Researcher: The target is a DUF2190 domain-containing protein from Lentisphaeria, possibly just one domain of it: MQARYIQRGESIDFLPDRDIAAGEIVIRNGLIGVARIPVKKGTLGSLALSGVFDVTKPVRCAFSVGAAVYWDTVRQSAVTSGEVLLGLAAESSKLNDSHVRVILNSGGITINNNEATLNWQTIN

The starting binder is an antibody Fv: VH: EVKLEESGGGLVQPGGSMKLSCVASGFTFSDYFMNWVRQSPEKGLEWVAEILNKPNGYGTHYAESVKGRFTISRDDSKSSVYLQMNNLRPEDTGIYYCTRELNGKFDYWGQGTLVTVSA VL: DIVLTQSPASLAVSLGQRATISCRASESVRLDKFLYLNWFQQKPGQPPKLLIYSAKILASGVPARFSGSGSGTDFSLNIHPMEEDDIAMYFCQQNLEYPLTFGGGTKLEIK

In silico complex, binder last:
């Protein structure tokens, strides 16, 4: 048997090495998730890998619906470009809004007329 | 390599008009907000005008001192931003920089173009 | 308008020592958890160069001897150790509210 179904993959278990706050974005070896409830260091918690989340953003940073939303790990905010892709904006956001609504892990697939290949590396 | 090149500066009499241009290359121009910032010995650095990108409706904002006299515009197909300056005053004298803005960061500035408003 | 007042206007620092430049805002430039205070370096005959954004975060390619601190209305730019390459004008900027505003600048020299 080359593969066995385990679960839908909407959430995974994780064992944090520090206290994790509710709503915190957690990045683990390229896996991006949200802790929906607080998790104490050393206790088994759950990390959401899908869903629609309101993610903090600074002013002067706005998104159109369907735009790629990135995470700035230093500023701890949604940004319009970067290396860590959170997903796509579910709704437009205005310049001075405090949050952008993100469909978590809804990465883009780059397809052009001369290429019919999935750009897997860009999504992760 | 990112480049921003201003042009169109020079000597102009009070009450005159001038149009500045800034041509961009080396990045996706249409993603950026564009700003004009001027510098003079008397006033230092002074923000002049901003034009947002297409998803933000190309919204414009102006310093109070230039409102009604200056117009910022952009042409994404030419990777260019412009500043039309009318009814110029001596206090508009300075070096005019174009600068790109993404996520609130003004991370690249052109070399500037000198505007002198003098009788 | 948010007025930024820099001090001192001019500062001379010996090589290897610490330079500290202050910027005071007339109103808080904090909204939620974000600080809207940036620092620029300008060498003679050159445009400004972004050093620090969000009060404390180094821009790409900026040496670790630069650091920013502060919250709300009082901010500092620190340079340690001072090097000859750091001779320049330094400006703070707020980008919370229109009009965007700059400090008056601080000239940094070698003592």
């Amino acid at each position: 048997m080359q593969a066995r179904y385990i679960q839908r993959g909407e959430s995974i278990d994780f064992l944090p090495d520090r206290d994790i706050a509710a709503g915190e974005i957690v990045i683990r070896n390229g896996l991006i998730g949200v802790a929906r409830i607080p998790v104490k260091k050393g206790t088994l918690g759950s990390l959401a890998l899908s869903g629609v989340f309101d993610v903090t953003k600074p002013v002067r940073c706005a998104f159109s619906v369907g735009a790629a939303v990135y995470w700035d790990t230093v500023r701890q905010s949604a940004v319009t470009s970067g290396e860590v892709l959170l997903g796509l904006a579910a709704e437009s956001s205005k310049l001075n809004d405090s949050h952008v609504r993100v469909i978590l892990n809804s990465g883009g697939i780059t397809i052009n007329n001369n290429e019919a290949t999935l750009n897997w590396q860009t999504i992760n | 390599e990112v480049k921003l090149e201003e042009s169109g500066g020079g000597l102009v009499q009070p009450g005159g008009s001038m149009k500045l241009s800034c041509v961009a290359s080396g990045f996706t121009f249409s993603d950026y907000f564009m700003n004009w910032v001027r510098q003079s010995p008397e006033k230092g650095l002074e923000w002049v005008a901003e034009i947002l990108n297409k998803p933000n409706g190309y919204g414009t904002h102006y310093a109070e001192s230039v409102k009604g006299r200056f117009t910022i515009s952009r042409d994404d197909s030419k990777s260019s931003v412009y500043l039309q300056m009318n009814n110029l005053r001596p206090e508009d004298t300075g070096i005019y920089y174009c600068t790109r803005e993404l996520n609130g960061k003004f991370d690249y500035w052109g070399q500037g173009t000198l505007v002198t408003v003098s009788a | 308008d948010i007025v930024l007042t820099q001090s001192p206007a001019s500062l001379a620092v010996s090589l290897g020592q610490r330079a500290t430049i202050s910027c005071r805002a007339s109103e808080s430039v904090r909204l939620d958890k974000f600080l809207y205070l940036n620092w620029f370096q300008q060498k003679p005959g050159q445009p400004p160069k972004l050093l620090i954004y969000s009060a404390k975060i180094l821009a790409s390619g900026v040496p670790a001897r630069f650091s920013g601190s502060g919250s709300g209305t009082d901010f500092s730019l620190n340079i340690h150790p001072m090097e000859e390459d750091d001779i320049a004008m330094y400006f703070c900027q707020q980008n919370l509210e229109y009009p965007l505003t700059f400090g008056g600048g601080t000239k940094l020299e070698i003592k």

Where does it sit?

Modeller: On loops and strands spanning target Lys57 to Arg60 and Val74 to Ser81, plus Leu95. Numbering is sequential along each chain; H: and L: mark the antibody's heavy and light chains, and unprefixed residues are the target's. H:Glu50 and H:Glu101 form salt bridges with Arg60, while L:Phe34 and L:Tyr36 rest against Pro58 and its neighbours. All structures and outcomes here come from computation, not experiment. Each trial is compared with the template, the best design so far.

Researcher: What happens with H:glutamate 101 to tyrosine, H:glycine 104 to alanine and L:serine 54 to leucine?

Modeller: Predicted binding is much weaker. H:Glu101 pairs with Arg60 in the template, L:Ser54 hydrogen-bonds to Arg75, and H:Gly104 only grazes Arg60. The variant has no reliable placement to inspect. Losing polar partners for both arginines is a plausible cause, though the mutations cannot be separated.

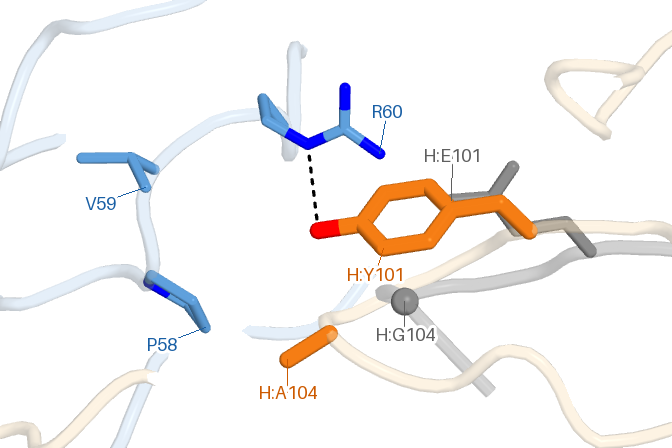
H:Glu101 to tyrosine and H:Gly104 to alanine near Pro58, Val59 and Arg60, with old side chains gray, new ones orange and target residues blue. Throughout, dashed lines are the polar contacts of just the one model drawn; the text goes by what most predictions agree on, which may be fewer bonds.

Researcher: How about L:aspartate 32 to tyrosine, L:tyrosine 53 to glycine and L:leucine 100 to phenylalanine?

Modeller: The calculation strongly disfavors them, and the docking becomes uncertain. In the template, L:Asp32 and L:Tyr53 merely brush Ser98 and Asp72, while L:Leu100 lies against Arg60. Stripping a framework tyrosine down to glycine might undermine the neighbouring loops, but the contacts identify no culprit.

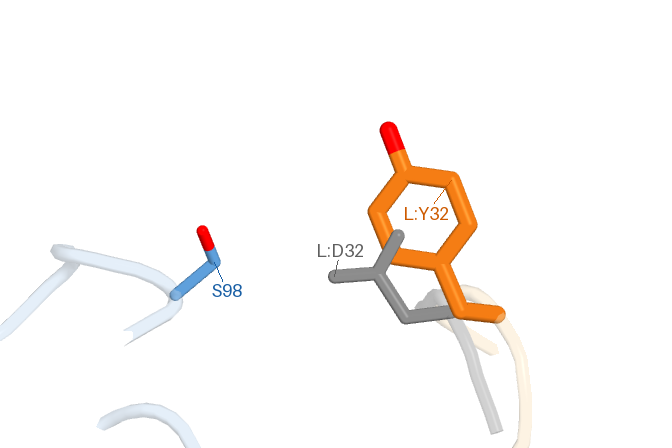
L:Asp32 to tyrosine beside Ser98, with the variant laid onto the template's pose.

Researcher: And H:asparagine 56 to lysine, H:glutamate 101 to isoleucine and L:phenylalanine 34 to tyrosine?

Modeller: They are predicted to destabilize the complex severely, leaving no dependable binding mode. H:Asn56 has little contact with Ala62, but L:Phe34 nestles among Lys57, Pro58, Arg75 and Ser77, where an added hydroxyl may fit poorly. Isoleucine, like tyrosine earlier, also cannot replace H:Glu101's salt bridge, which suggests that this charge matters.

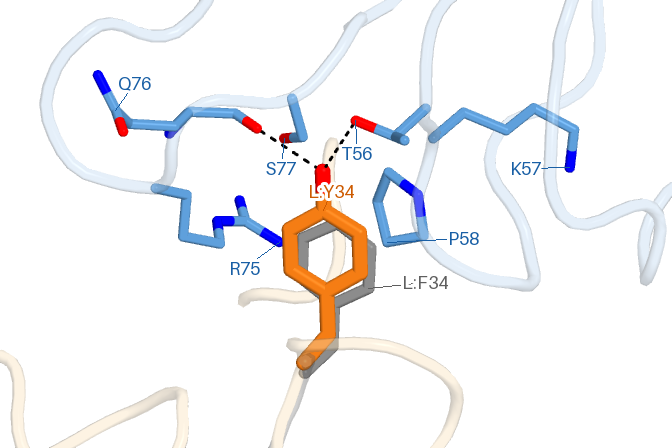
L:Phe34 to tyrosine among Thr56, Lys57, Pro58, Arg75, Gln76 and Ser77.

Researcher: What of H:phenylalanine 33 to isoleucine, L:leucine 35 to aspartate and L:isoleucine 57 to valine?

Modeller: This set is computed to be unfavorable, and its position on the target is unresolved. H:Phe33 covers Leu95 in the template, and L:Ile57 meets Val74 and Arg75, so smaller side chains may thin both patches. L:Leu35 hardly reaches Arg75, and any effect of a charge there is hidden among the other changes.

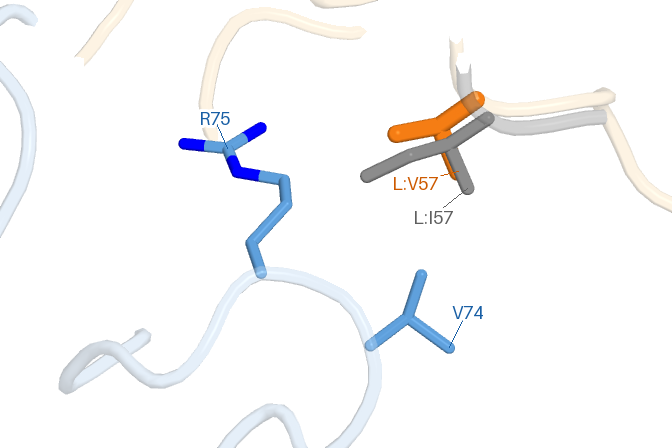
L:Ile57 to valine next to Val74 and Arg75.

Researcher: What does H:glycine 104 to asparagine do alone?

Modeller: Predicted binding is stronger. Where glycine only skims Arg60, asparagine presses against Pro58 and Arg75 and hydrogen-bonds to both Arg75 and the Val59 backbone. H:Phe33 also gains contact with Arg60, while L:Asn95 loses its packing there. The small amide appears to fill a gap lined with polar groups. This becomes the template.

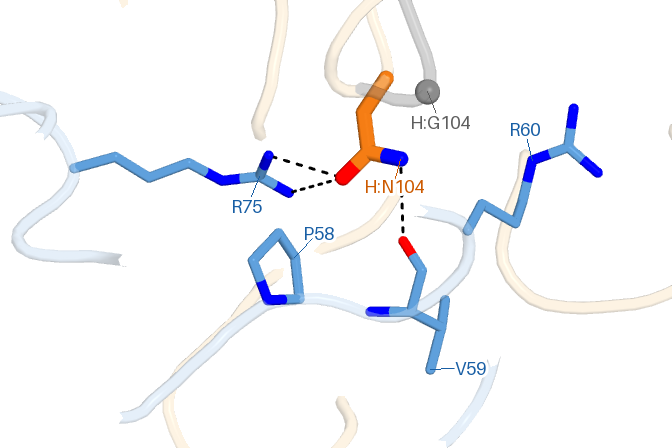
H:Gly104 to asparagine with Pro58, Val59, Arg60 and Arg75.

Researcher: Now H:leucine 102 to isoleucine, H:asparagine 103 to aspartate and L:leucine 100 to phenylalanine?

Modeller: Together they are predicted to stabilize the complex, and all are carried forward. H:Asn103 already touches Val79 and hydrogen-bonds to Thr80. Aspartate keeps those contacts, extends the bonding to Ser81's side chain and backbone, packs against Cys61 and Thr80, and adds a backbone bond to Arg75. A carboxylate is a good acceptor for hydroxyls and backbone amides. L:Phe100 settles onto Arg60, which leucine now scarcely reaches, and H:Ile102 remains marginal. No single mutation can take the credit.

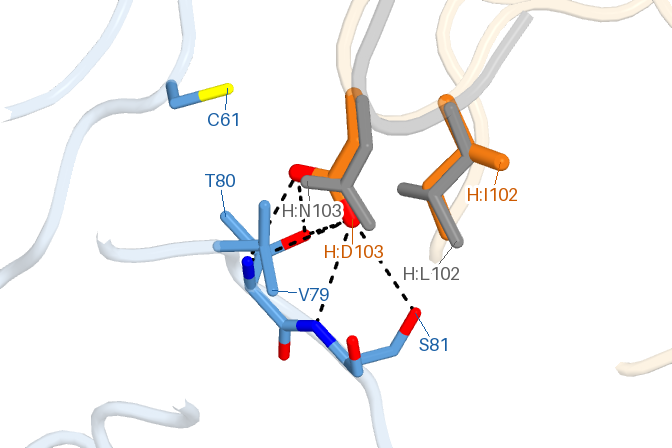
H:Asn103 to aspartate and H:Leu102 to isoleucine beside Cys61, Val79, Thr80 and Ser81.

Researcher: What follows from L:lysine 33 to isoleucine, L:asparagine 95 to phenylalanine and L:leucine 96 to tyrosine?

Modeller: A large drop in predicted binding. L:Lys33's packing and its hydrogen bond to the Gln76 backbone disappear, as does L:Asn95's backbone bond to Arg60. L:Tyr96 loses even leucine's faint contact. The antibody shifts, and H:Asn104 and L:Phe34 stop packing against Arg75. These hydrophobic replacements seem to disturb how the whole interface seats.

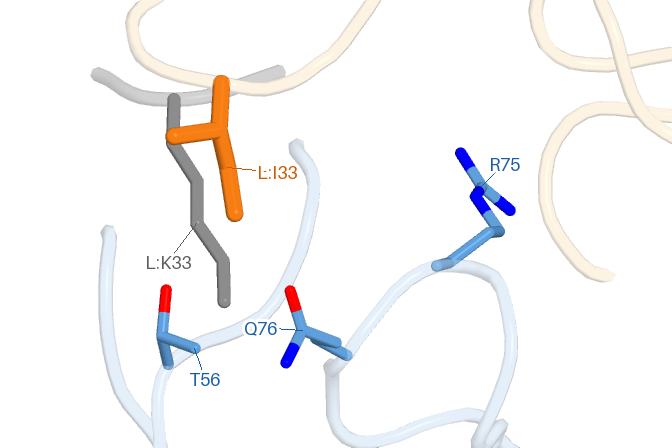
L:Lys33 to isoleucine near Thr56, Arg75 and Gln76.

Researcher: And H:asparagine 56 to methionine by itself?

Modeller: It is strongly disfavored by the calculation, with no trustworthy arrangement of the complex. The asparagine only brushes Ala62 and Leu95, so its contacts do not explain this. It may support the shape of CDR-H2, or longer side chains may not fit; either would agree with the earlier lysine variant.

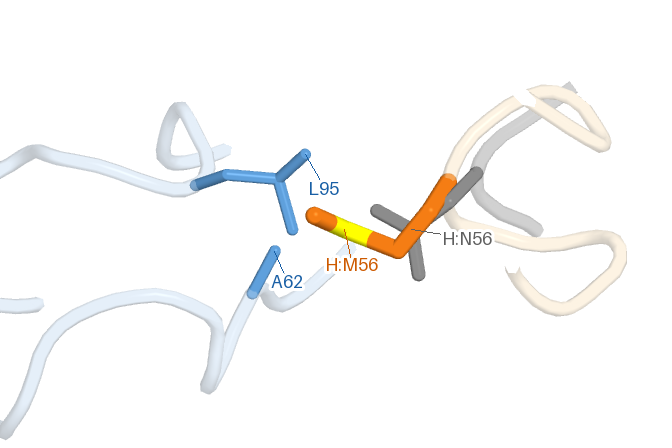
H:Asn56 to methionine near Ala62 and Leu95, with the variant laid onto the template's pose.

Researcher: How do L:leucine 31 to threonine, L:isoleucine 57 to leucine and L:phenylalanine 100 to leucine fare?

Modeller: Predicted binding is essentially unchanged, so the template stays. L:Leu57 still covers Val74 and Arg75, L:Leu100 lies on Arg60, and L:Thr31 remains at the fringe of Val59. H:Asn104 picks up packing with Pro58 as H:Asp103 loses Cys61. The hydrophobic swaps appear to do much the same jobs.

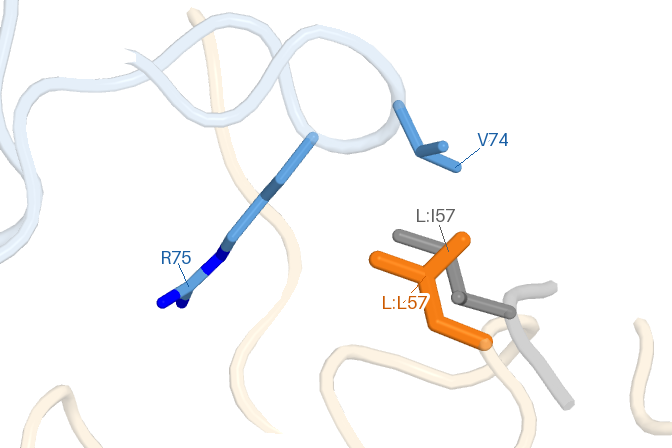
L:Ile57 to leucine against Val74 and Arg75.

Researcher: What about L:leucine 31 to alanine, L:tyrosine 36 to asparagine and L:leucine 96 to alanine?

Modeller: These are computed to be highly unfavorable, and no clear binding mode emerges. Both leucines are peripheral in the template, whereas L:Tyr36 lies across Pro58 and Val59 and hydrogen-bonds to the Val59 backbone. Asparagine lacks its ring and reach, making that mutation the likeliest cause, though it is not isolated.

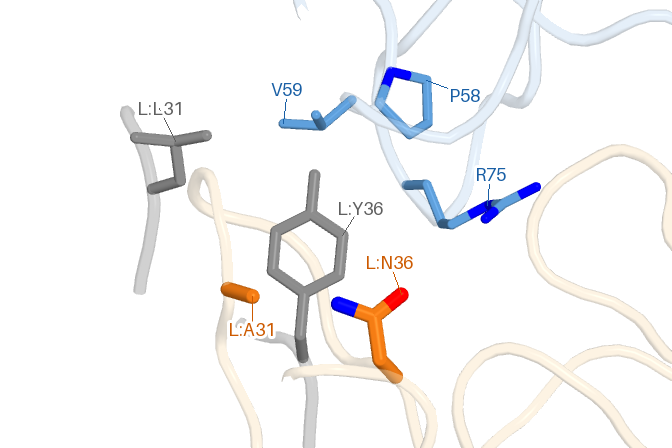
L:Tyr36 to asparagine and L:Leu31 to alanine with Pro58, Val59 and Arg75.

Researcher: Does H:proline 55 to valine make a difference?

Modeller: The calculation is about neutral on it. Either residue makes only glancing contact with Ser64, so there seems little to gain or lose at the interface. The template keeps proline.

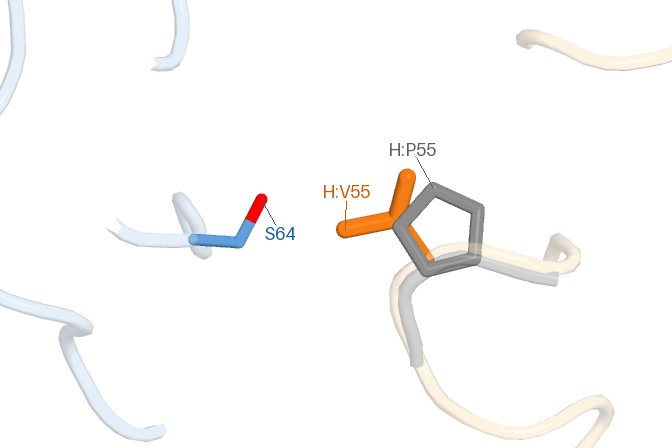
H:Pro55 to valine near Ser64.

Researcher: And H:aspartate 103 to asparagine, L:leucine 31 to lysine and L:phenylalanine 100 to valine?

Modeller: Predicted binding stays level, and none is kept. H:Asn103 retains Arg75, Val79 and Thr80 but gives up Cys61 and Ser81, and L:Val100 falls short of Arg60. Meanwhile L:Lys31 packs against Val59 and bonds to the Asn96 backbone, L:Asp32 bonds to Ser98, and L:Leu96 reaches Val59. The gains may offset the losses.

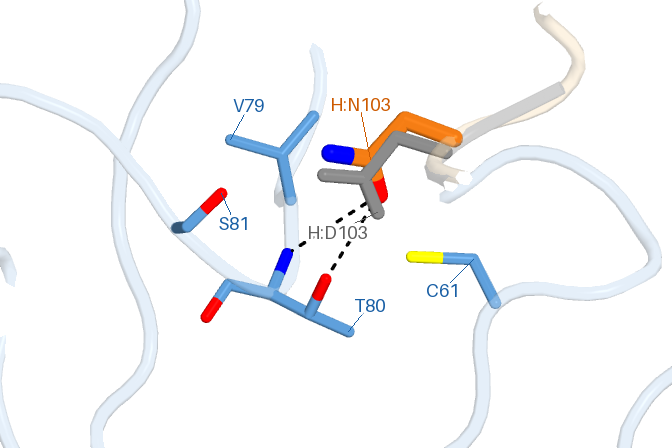
H:Asp103 to asparagine beside Cys61, Val79, Thr80 and Ser81.

Researcher: What comes of L:serine 54 to threonine, L:tyrosine 98 to phenylalanine and L:phenylalanine 100 to valine?

Modeller: The combination is predicted to destabilize the complex. L:Thr54 preserves the hydrogen bond to Arg75, and L:Phe98 lies closer against Arg60 than tyrosine does. However, L:Val100 again loses Arg60, this time without the new contacts around L:Lys31, which could account for the difference.

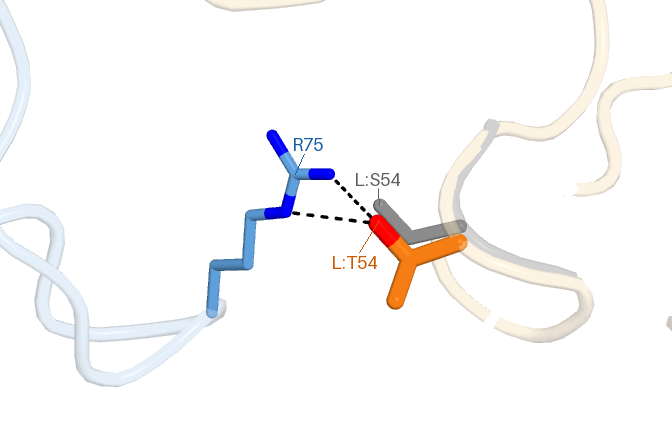
L:Ser54 to threonine next to Arg75.

Researcher: How about H:aspartate 31 to lysine, H:lysine 105 to leucine and L:tyrosine 98 to glutamate?

Modeller: The calculation favors them, and this becomes the template. L:Glu98 turns a faint contact into another salt bridge with Arg60. H:Leu105 packs against Arg75, where lysine made no lasting contact, and removes a like charge from its vicinity. H:31 stays off the target either way. L:Tyr53 gains packing with Arg75, L:Lys33 with Thr56 and H:Asn104 with Arg60, although H:Asn104 loses its hydrogen bonds and H:Asp103 leaves Cys61. Better accommodation of both arginines plausibly outweighs those losses.

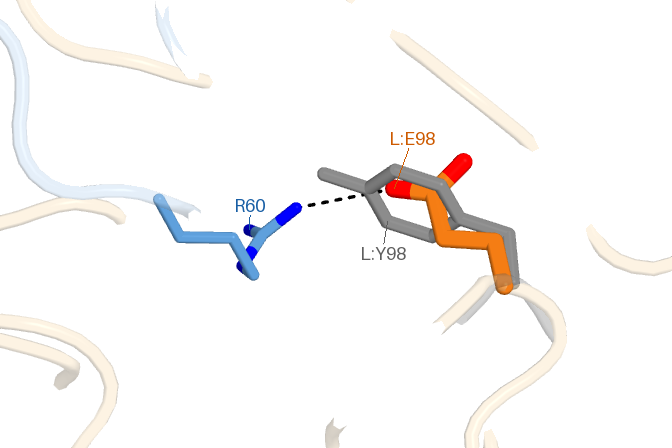
L:Tyr98 to glutamate beside Arg60.

Researcher: And H:proline 55 to valine, L:lysine 56 to serine and L:phenylalanine 100 to leucine?

Modeller: Predicted binding is far weaker, and the antibody has no convincing placement. The template's contacts offer little explanation: H:Pro55 skims Ser64, L:Lys56 makes no consistent contact, and L:Phe100 rests on Arg60. The valine and leucine were tolerated in the previous template, so the serine, the combination or the altered surroundings could be responsible.

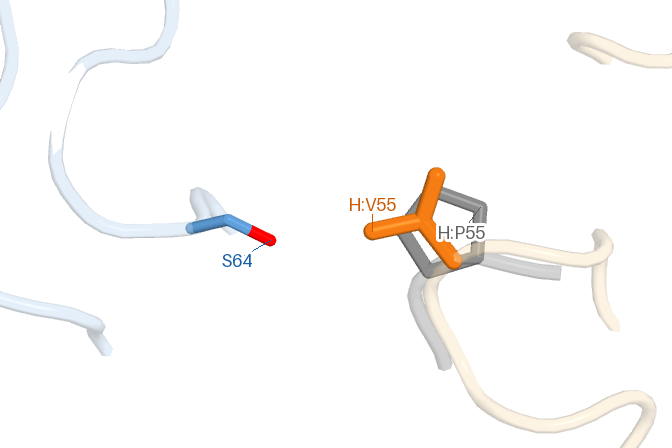
H:Pro55 to valine near Ser64, with the variant laid onto the template's pose.

Researcher: Which design comes out best overall?

Modeller: The one carrying H:Lys31, H:Ile102, H:Asp103, H:Asn104, H:Leu105, L:Glu98 and L:Phe100. Its interface is confidently modelled, and its predicted binding is far stronger than the start's: VH: EVKLEESGGGLVQPGGSMKLSCVASGFTFSKYFMNWVRQSPEKGLEWVAEILNKPNGYGTHYAESVKGRFTISRDDSKSSVYLQMNNLRPEDTGIYYCTREIDNLFDYWGQGTLVTVSA VL: DIVLTQSPASLAVSLGQRATISCRASESVRLDKFLYLNWFQQKPGQPPKLLIYSAKILASGVPARFSGSGSGTDFSLNIHPMEEDDIAMYFCQQNLEEPFTFGGGTKLEIK

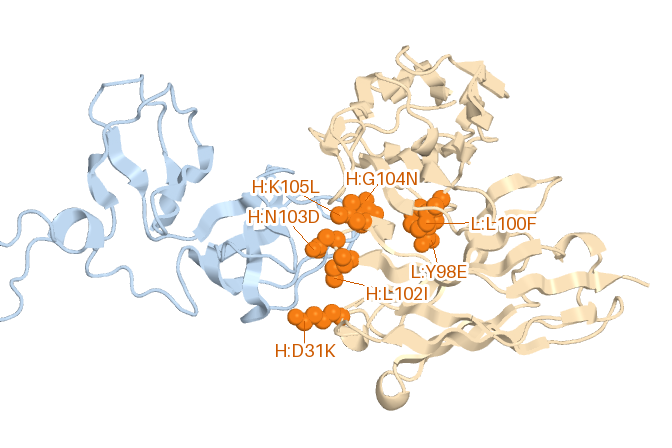
The whole final complex, with the target pale blue, the binder pale orange and side chains that differ from the start as orange spheres.

Researcher: So what does this target want from a binder?

Modeller: The predictions favor surrounding Arg60 with carboxylates, from H:Glu50, H:Glu101 and L:Glu98, alongside a large hydrophobic side chain at L:100. Arg75 suits packing partners such as H:Leu105, L:Tyr53 and L:Ile57. Aromatics at L:34 and L:36 cover the surface around Pro58, H:Phe33 covers Leu95, and L:Lys33 bonds to the Gln76 backbone. In CDR-H3, a short polar residue at H:103 engages Thr80, and asparagine at H:104 is the one gain shown in isolation.

The predictions argue against methionine at H:56, despite that position's slight contact. Less certainly, because these mutations came in groups, they discourage removing H:Glu101's charge, shrinking L:Tyr36, or placing hydrophobic residues at L:33 and L:95.